# A minibinder for immunity protein 21

The target is immunity protein 21 of a polymorphic toxin system from Micromonosporaceae. Its binding site consists mostly of loops, with a few strand residues, and mixes acidic and hydrophobic side chains.

Target sequence: MAALLEHTELYVDVDYRLFAMIDDSNDRRDVPPAPRGLGRWVSATPGYVLIEDIDDVVVLGCDIRLETWDGPPDFDPDDWDRTDVIEVSFASGILGFASGTAGGSADAYRLPPGRRWQVRLAWRTEPADPDELPTASVLIQFGPAEPN

Starting binder, a helical design of 91 residues: SEEEREFEEQLDILYFTDFATASPEEILKVLEIAEELVDMADEKEQAQYVLAGLINLQRVRERNGLVSEKIDDRIEELQEMTRAKMRELSQ

The predicted pose of the binder on its target:
Amino acid sequence: MAALLEHTELYVDVDYRLFAMIDDSNDRRDVPPAPRGLGRWVSATPGYVLIEDIDDVVVLGCDIRLETWDGPPDFDPDDWDRTDVIEVSFASGILGFASGTAGGSADAYRLPPGRRWQVRLAWRTEPADPDELPTASVLIQFGPAEPN
Amino acid sequence: SEEEREFEEQLDILYFTDFATASPEEILKVLEIAEELVDMADEKEQAQYVLAGLINLQRVRERNGLVSEKIDDRIEELQEMTRAKMRELSQ
């Protein structure tokens, strides 16, 4: 019986189909490869997660919900267009978001530092009027990594 | 196709020009390119890319406190032209 420990919601502009979730201690020297080049929509190196809009539809930005769980999160895959699960460490645990030319949000979310996390990401593109760009909803769930 | 390649080459200018440091003259030239892209677009997705680029340009200008009635009015005009094109291409 896992419990939700912490959550927050924020909006991130998406420029050039990419944005990143970055640990404050990351010096940005080890940038992940573009997810599309890996046949995926998410890629990561320690403390640096790239998230890509891989739909044909160009989105304006993302409504992001972040959740921290003490075990396997509650998750309904039927609510989402796509999901991925990665394992990532975040040395400081102070997370921010950045998109291309739009700048970003520092200190947007806090995790216990120095831990490896199992991170589930889910993406849903929301409907929009024919003359508007849509937004997407993104869920990011942090849970305990599998024991080694 | 050569037409798709030309569209993408011009779209790159709209997406990768450094709008925070570009001169007003350079921005006006990029807006001329955006108008050409609207005219060239024959699928909704192409027009969506142009609109996204124009919104990004507007965002960068706002974040850097850049104000010019001439440029800002032109950006808004092109956004509306692009929205009209998207409506046309939607049926």
């Amino acid at each position: 019986m896992a419990a939700l420990l912490e959550h927050t919601e924020l909006y991130v502009d998406v420029d050039y189909r990419l944005f990143a979730m970055i640990d404050d201690s990351n010096d940005r020297r080890d940038v992940p490869p573009a997810p599309r080049g890996l046949g995926r929509w998410v890629s990561a190196t320690p403390g640096y997660v790239l998230i890509e809009d891989i739909d044909d539809v160009v989105v304006l930005g993302c409504d992001i919900r972040l959740e921290t769980w003490d075990g396997p999160p509650d998750f309904d895959p039927d609510d989402w267009d796509r999901t991925d699960v990665i394992e990532v460490s975040f040395a400081s645990g102070i997370l921010g978001f950045a998109s291309g030319t739009a700048g970003g949000s520092a200190d947007a979310y806090r995790l216990p530092p120095g831990r490896r996390w199992q991170v589930r990401l889910a993406w849903r593109t929301e409907p929009a009027d024919p003359d508007e760009l849509p937004t997407a909803s993104v869920l990011i769930q942090f849970g305990p990594a599998e024991p080694n | 196709s050569e037409e798709e390649r030309e569209f993408e080459e011009q779209l790159d200018i709209l997406y990768f020009t450094d709008f925070a440091t570009a001169s007003p003259e350079e921005i006006l030239k990029v807006l001329e390119i955006a108008e050409e892209l609207v005219d060239m677009a024959d699928e909704k997705e192409q027009a969506q890319y142009v609109l996204a680029g124009l919104i990004n340009l507007q965002r960068v200008r706002e974040r850097n406190g850049l104000v010019s009635e001439k440029i800002d009015d032109r950006i808004e005009e092109l956004q509306e032209m692009t929205r009209a094109k998207m409506r046309e291409l939607s049926q």

Binder helix 3 runs across target V58, L60 and L133 toward D13. Helix 1 meets target Y16, and helix 4 meets target D131 and E132. All structures and binding outcomes here are computed predictions, not measurements. Each round mutates the binder and compares it with the parent sequence, the best design up to that point.

## Round 1: R59E+M86H

Binder R59, on helix 3, forms salt bridges with target D13 and D15 and hydrogen-bonds to the L60 backbone. Binder M86, on helix 4, rests against target D131. The prediction for R59E+M86H on the target: probable impairment, and a large one.

No reliable complex emerges, so the new contacts are unknown. A glutamate facing aspartates is a plausible cause, though the histidine may contribute. The parent sequence stays.

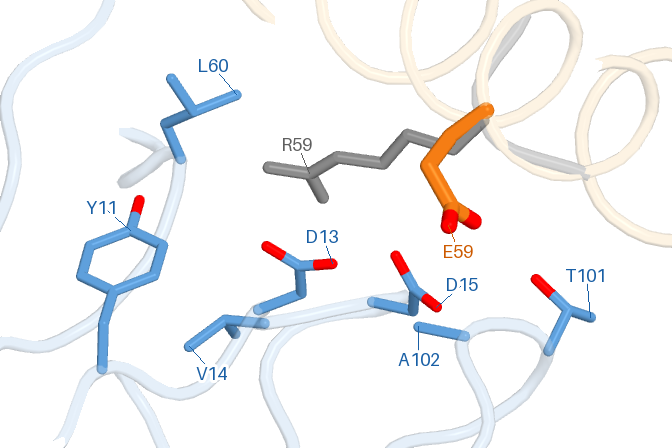
R59E laid onto the parent's pose near target D13, D15 and L60, with the old side chain gray, the new one orange and target residues blue. Only one of the repeated predictions is pictured each time, with dashes for its possible hydrogen bonds; the text follows the consensus of the predictions, so the two can differ.

## Round 2: Y15L+A52Q

Binder Y15, on helix 1, touches target Y16 and makes a backbone hydrogen bond to it. Binder A52, on helix 3, only grazes target V58 and L133. In mutant Y15L+A52Q, predicted target binding is greatly enhanced, and both mutations carry forward.

Q52 hydrogen-bonds to the backbone of target V14, Y16 and V59 while fitting against Y16, V58 and L133. Binder L15 still touches target Y16 and makes a backbone hydrogen bond to T101. Glutamine may help by linking the target's loops, but its share is not isolated.

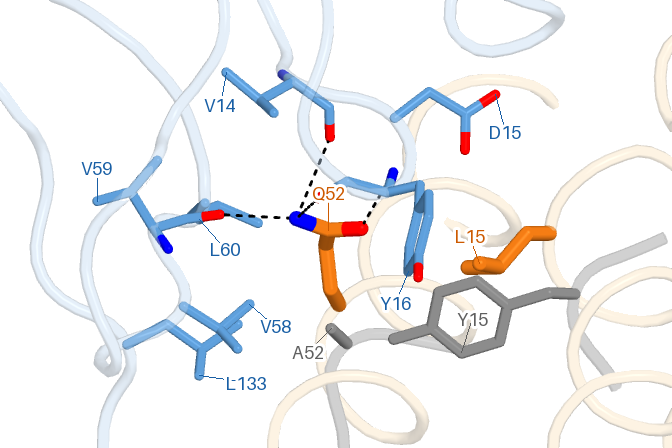
A52Q and Y15L with target V14, Y16, V58, V59 and L133.

## Round 3: Q52I+N56E

Binder Q52 bonds to the target's loop backbone. One turn along, binder N56 bonds to the backbone of target V14 and touches A102. Q52I+N56E is a large predicted loss for binding and is dropped.

I52 contacts target V58, L60 and L133 without the hydrogen bonds. E56 bonds to target T101 but sits near D15. Charge repulsion and the covering of unpartnered backbone groups could both be costly.

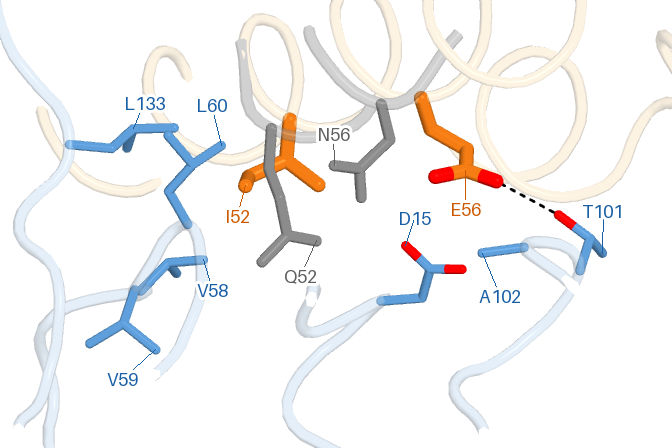
Q52I and N56E with target D15, V58, L60, T101 and L133.

## Round 4: M86F

Binder M86 lies against target D131 and E132. The M86F variant is expected to keep about the affinity of the parent sequence, which remains in place.

F86 touches only target D131, while binder L11, D12 and F16 pick up contacts with target Y16. An aromatic ring apparently offers this acidic loop little that methionine does not.

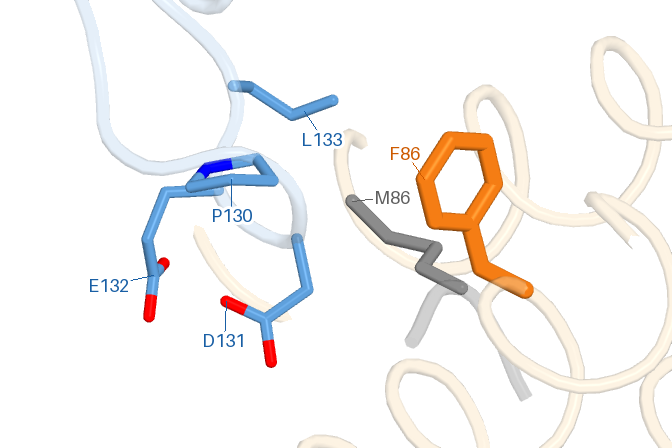
M86F beside target P130, D131, E132 and L133.

## Round 5: K44R+R59Q

On helix 3, binder K44 bonds to the backbone of target P130. Binder R59 pairs with target D13, bonds to Y11 and leans on L60. Built from the parent sequence, K44R+R59Q is modelled as the weaker binder and is set aside.

R44 keeps the backbone bond, whereas Q59 scarcely reaches target D13 and L60. Losing the long, charged side chain at 59 is therefore the likelier cause.

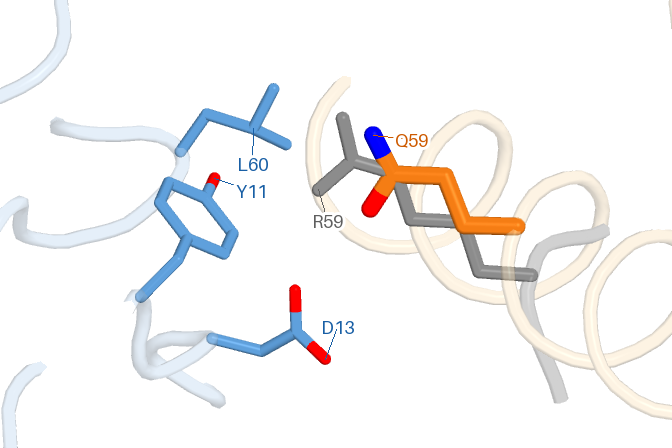
R59Q with target Y11, D13 and L60.

## Round 6: Q52M+N56M

Binder Q52 and N56 both use their amides to bond to the target backbone around V14. Here is the computed call for Q52M+N56M: binding is down, and neither mutation is kept.

M52 lies against target D15, Y16 and L133, and M56 against target D13 and L60. Binder R59 also loses its bond to target Y11. The added packing seems not to repay the lost hydrogen bonds.

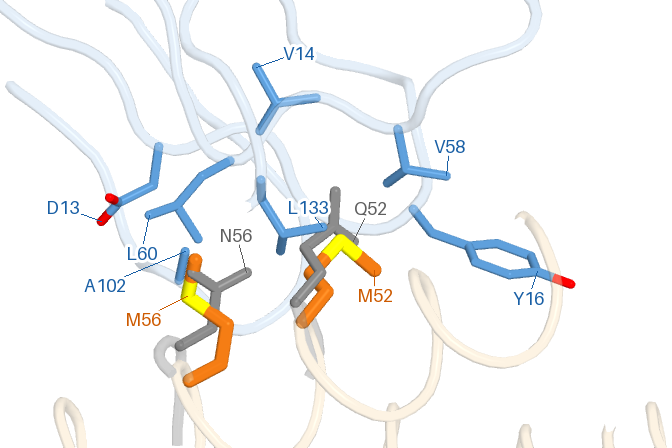
Q52M and N56M with target D13, V14, Y16, L60 and L133.

## Round 7: L15Y+V60S

Binder L15 contacts target Y16 and T101, and binder V60, on helix 3, touches target A102. The prediction for L15Y+V60S on the target: probable wash. The parent sequence is unchanged.

Y15 keeps leucine's contacts and adds target D15, while S60 has no lasting partner. Binder E45 gains a salt bridge to target R17. The mutations may each matter little, or they may cancel.

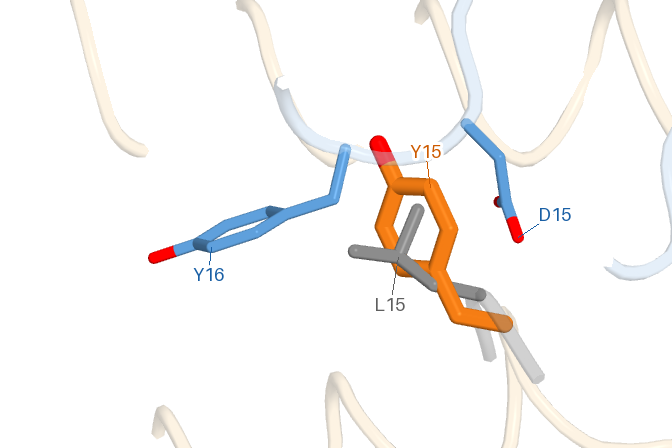
L15Y beside target D15 and Y16.

## Round 8: L15Y+N56L

Binder L15 sits against target Y16 with a backbone bond to T101, and binder N56 engages target V14 and A102. In mutant L15Y+N56L, modelled target binding is enhanced, making this the parent sequence.

L56 gives up the backbone bond and rests against target D13, while Y15 touches only target Y16 here. Because L15Y also appears in the neutral round 7, leucine is the likelier contributor, perhaps through its fit and its greater tendency to form a helix.

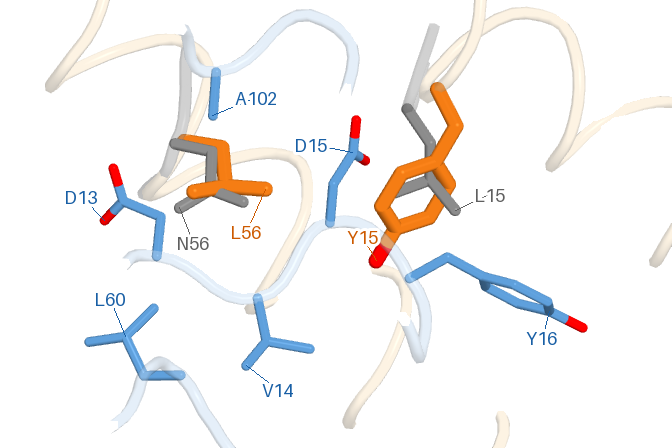
N56L and L15Y with target D13, V14, D15, Y16 and A102.

## Round 9: L57K

Binder L57, on helix 3, makes no consistent contact with the target. L57K is a predicted gain for binding and carries forward.

K57 merely brushes target T101, so direct contacts do not explain the result. Extra positive charge near an acidic site may help at a distance.

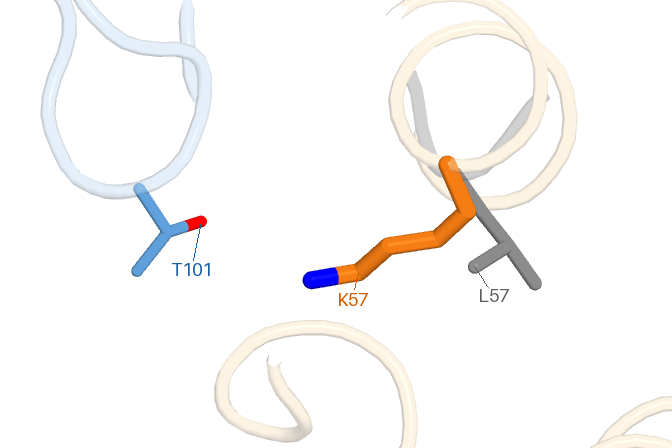
L57K near target T101.

## Round 10: Q48Y+I55Q

On helix 3, binder Q48 bonds to the backbone of target V58 and nestles against V58 and L133. Binder I55 touches target L60. The Q48Y+I55Q variant is expected to lose a great deal of affinity and is dropped.

Y48 contacts target V57, V58 and L133 but lacks the hydrogen bond, and Q55 sets a polar group against target L60. Binder K44 also lets go of target P130. Either mutation could spoil the fit on this hydrophobic patch.

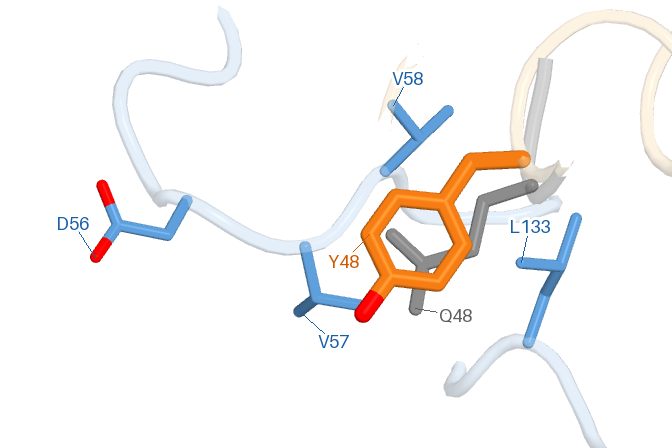
Q48Y with target D56, V57, V58 and L133.

## Round 11: Y49R+R83K

Binder Y49, on helix 3, lies against target Y16, R17 and V58 and hydrogen-bonds to R17. Binder R83, on helix 4, touches target D131 and E132, forming a salt bridge with the latter. Compared with the parent sequence, Y49R+R83K is predicted to be by far the weaker binder, and it is not kept.

R49 bonds to the backbone of target Y16 but brings positive charge beside R17. K83 keeps the salt bridge with less packing, and binder K44 loses its bond to target P130. Repulsion and a looser hold on the acidic loop may add up.

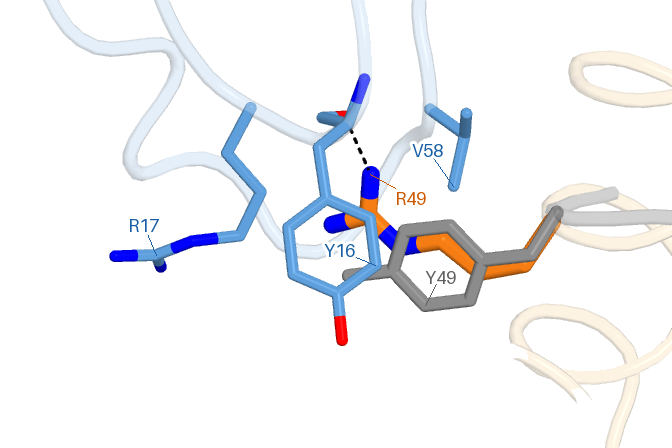
Y49R with target Y16, R17 and V58.

## Round 12: E45P+S68N

Binder E45, early in helix 3, forms a salt bridge with target R17. Binder S68 is a loop residue with no regular target partner. The computed call for E45P+S68N is that binding is down, so the parent sequence stays.

P45 only skims target D56, and N68 remains unengaged. The lost salt bridge is a likely cause, and proline may also disturb the helix.

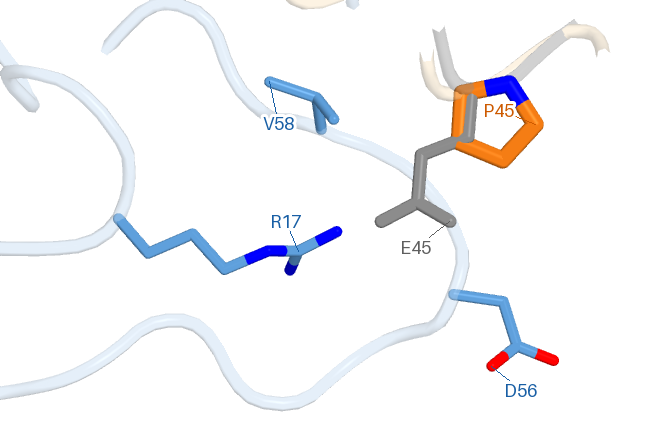
E45P near target R17, D56 and V58.

## Round 13: Q48W

Binder Q48 fits against target V58 and L133 and bonds to the V58 backbone. The prediction for Q48W on the target: probable severe impairment. It is discarded.

The variant has no dependable placement on the target, leaving its contacts unknown. Together with round 10, this suggests that a bulky ring fits poorly where glutamine reaches the backbone.

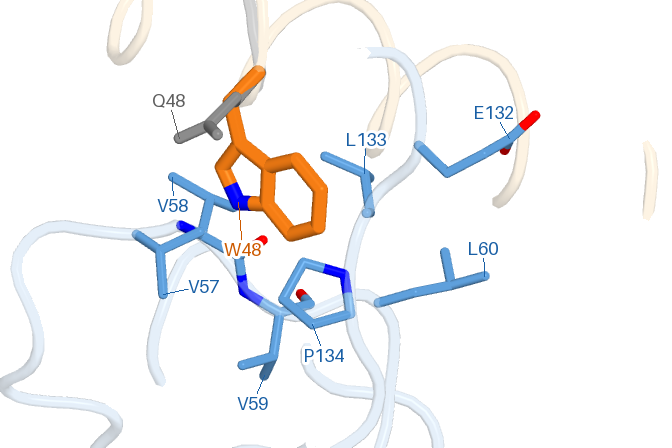
Q48W laid onto the parent's pose among target V57, V58, V59, L60 and L133.

## Round 14: L51V+R83E

Binder L51, on helix 3, touches target L133, and binder R83 engages target D131 and E132. In mutant L51V+R83E, predicted target binding is sharply diminished, and neither mutation is kept.

V51 still reaches target L133, but E83 loses the salt bridge and hardly meets target D131. The bond from binder K44 to target P130 also goes. Charge reversal beside an acidic loop probably dominates, though the smaller valine may contribute.

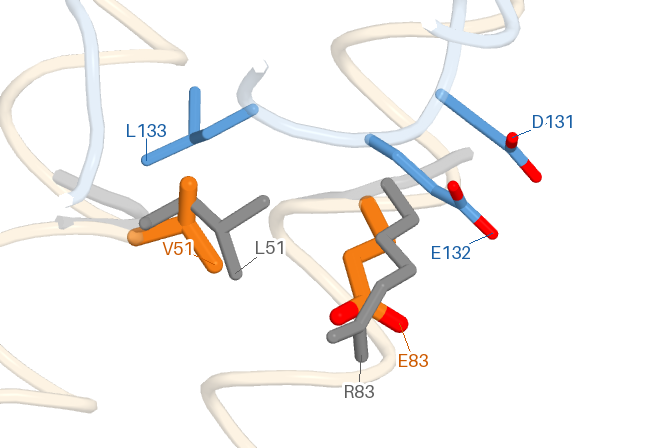
R83E and L51V with target D131, E132 and L133.

## Round 15: Y49D+Q52A

Binder Y49 contacts target Y16, R17 and V58, while binder Q52 bonds to the backbone of target V14, Y16 and V59. Y49D+Q52A is modelled as roughly binding-neutral, so the parent sequence stands.

D49 forms a salt bridge with target R17, and A52 makes only faint contact. Binder D12 and F16 now engage target Y16. These gains may offset the lost bonds, and glutamine at 52 appears dispensable in this setting.

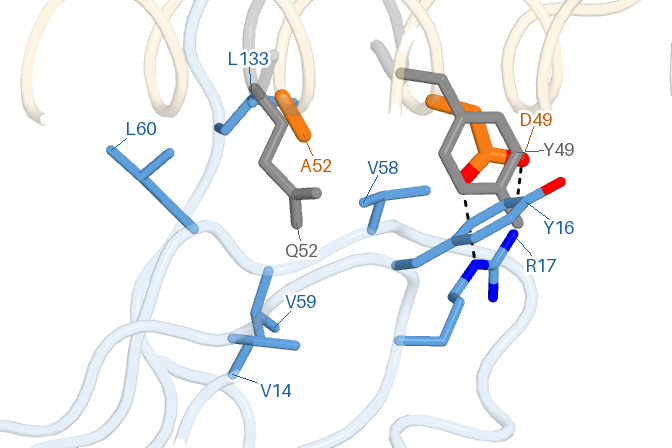
Q52A and Y49D with target V14, Y16, R17, V58 and V59.

## Round 16: Y15N+R83K

In the current parent, binder Y15 rests on target D15 and Y16 and makes a backbone bond to T101. Binder R83 engages target D131 and E132. The Y15N+R83K variant is expected to lose affinity and is set aside.

N15 retains only the backbone bond, while K83 keeps its salt bridge to target E132. Binder K44 and E45 lose their links to target P130 and R17. Reduced packing at either mutated position could be responsible.

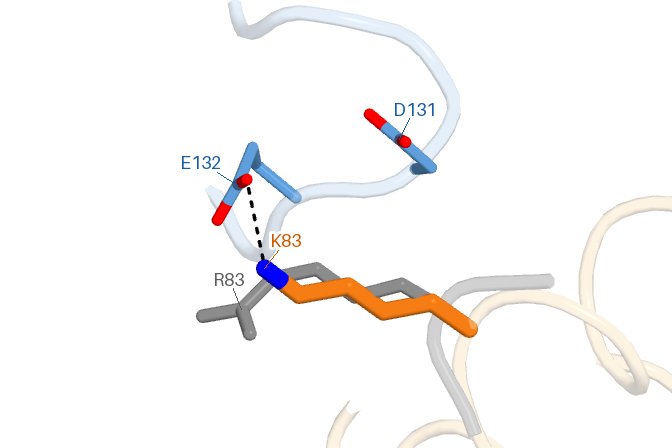
R83K beside target D131 and E132.

## Round 17: Y15S

Binder Y15, whose ring covers target D15 and Y16, now changes alone. Built from the parent sequence, Y15S is computed to be the weaker binder and is dropped.

S15 keeps the backbone bond to target T101 but loses the packing. Since leucine serves reasonably here, the position seems to need nonpolar bulk more than tyrosine specifically.

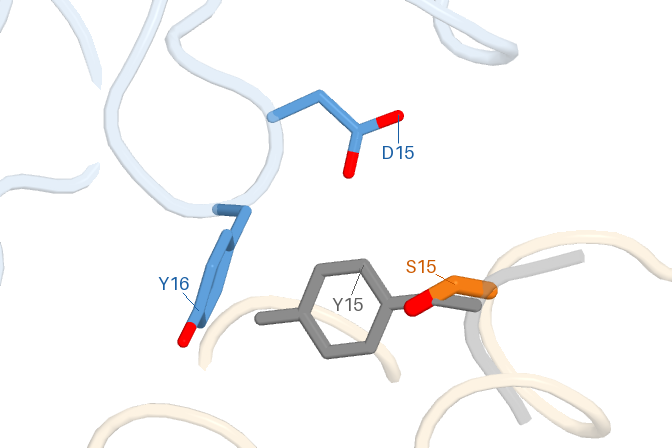
Y15S beside target D15 and Y16.

## Round 18: Y49R

Binder Y49 hydrogen-bonds to target R17 and also touches Y16 and V58. Here is the computed call for Y49R: binding is down, and the parent sequence stays.

R49 contacts the same residues and bonds to the backbone of target Y16, so repulsion from target R17 is the likely cost. The loss is smaller than in round 11, suggesting that R83K adds to the damage there.

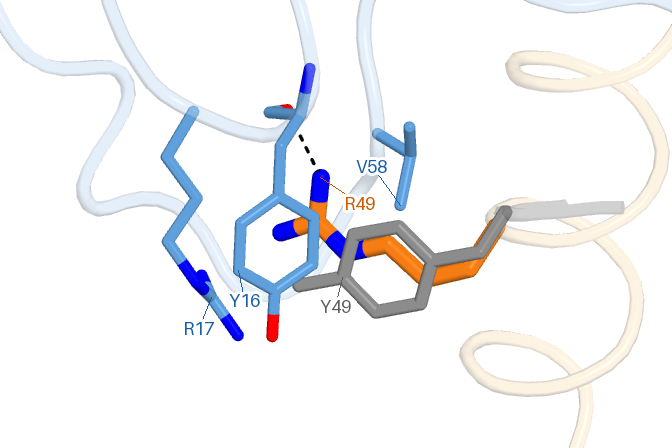
Y49R among target Y16, R17 and V58.

## Round 19: Y49D

Binder Y49 spans target Y16, R17 and V58, and this time its neighbour Q52 is left in place. The prediction for Y49D on the target: probable wash. The parent sequence is retained.

D49 trades the ring's packing for a salt bridge to target R17, and binder D12 and F16 again engage target Y16. Charge pairing plausibly compensates. The similar outcome in round 15 implies that binder Q52 adds little alongside D49.

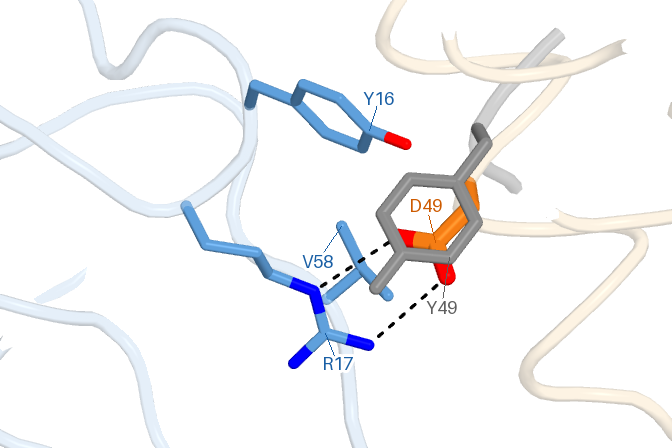
Y49D with target Y16, R17 and V58.

## The best design and what the target wants

The best design is the round 9 variant, which differs from the start by A52Q+N56L+L57K. It is predicted to bind far better than the start, with a confidently modelled interface.

Final sequence: SEEEREFEEQLDILYFTDFATASPEEILKVLEIAEELVDMADEKEQAQYVLQGLILKQRVRERNGLVSEKIDDRIEELQEMTRAKMRELSQ

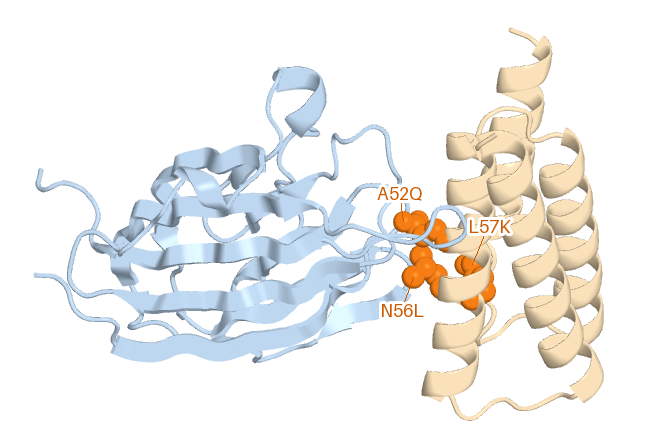
The whole final complex, with the target pale blue, the binder pale orange and side chains that differ from the start as orange spheres.

The predictions favor a central helix that combines backbone hydrogen bonds with nonpolar packing. Glutamines at binder 48 and 52 reach the target's loop backbone, although alanine serves at 52 when 49 is aspartate. Binder L51 and I55 meet target L133 and L60, and leucine suits binder 56. On helix 1, position 15 favors tyrosine or leucine against target Y16.

Around that core, the predictions favor complementary charge: binder R59 and R63 by target D13, binder R83 and R87 by target E132 and D131, and lysine at binder 57 despite its slight contact. Target R17 is best met by glutamate at binder 45 and tyrosine or aspartate at 49.

They disfavor a bulky ring at binder 48, arginine at 49 and a small polar residue at 15. Paired mutations also argue, less directly, against acids at binder 56, 59 and 83, glutamine at 59, isoleucine or methionine at 52, and proline at 45.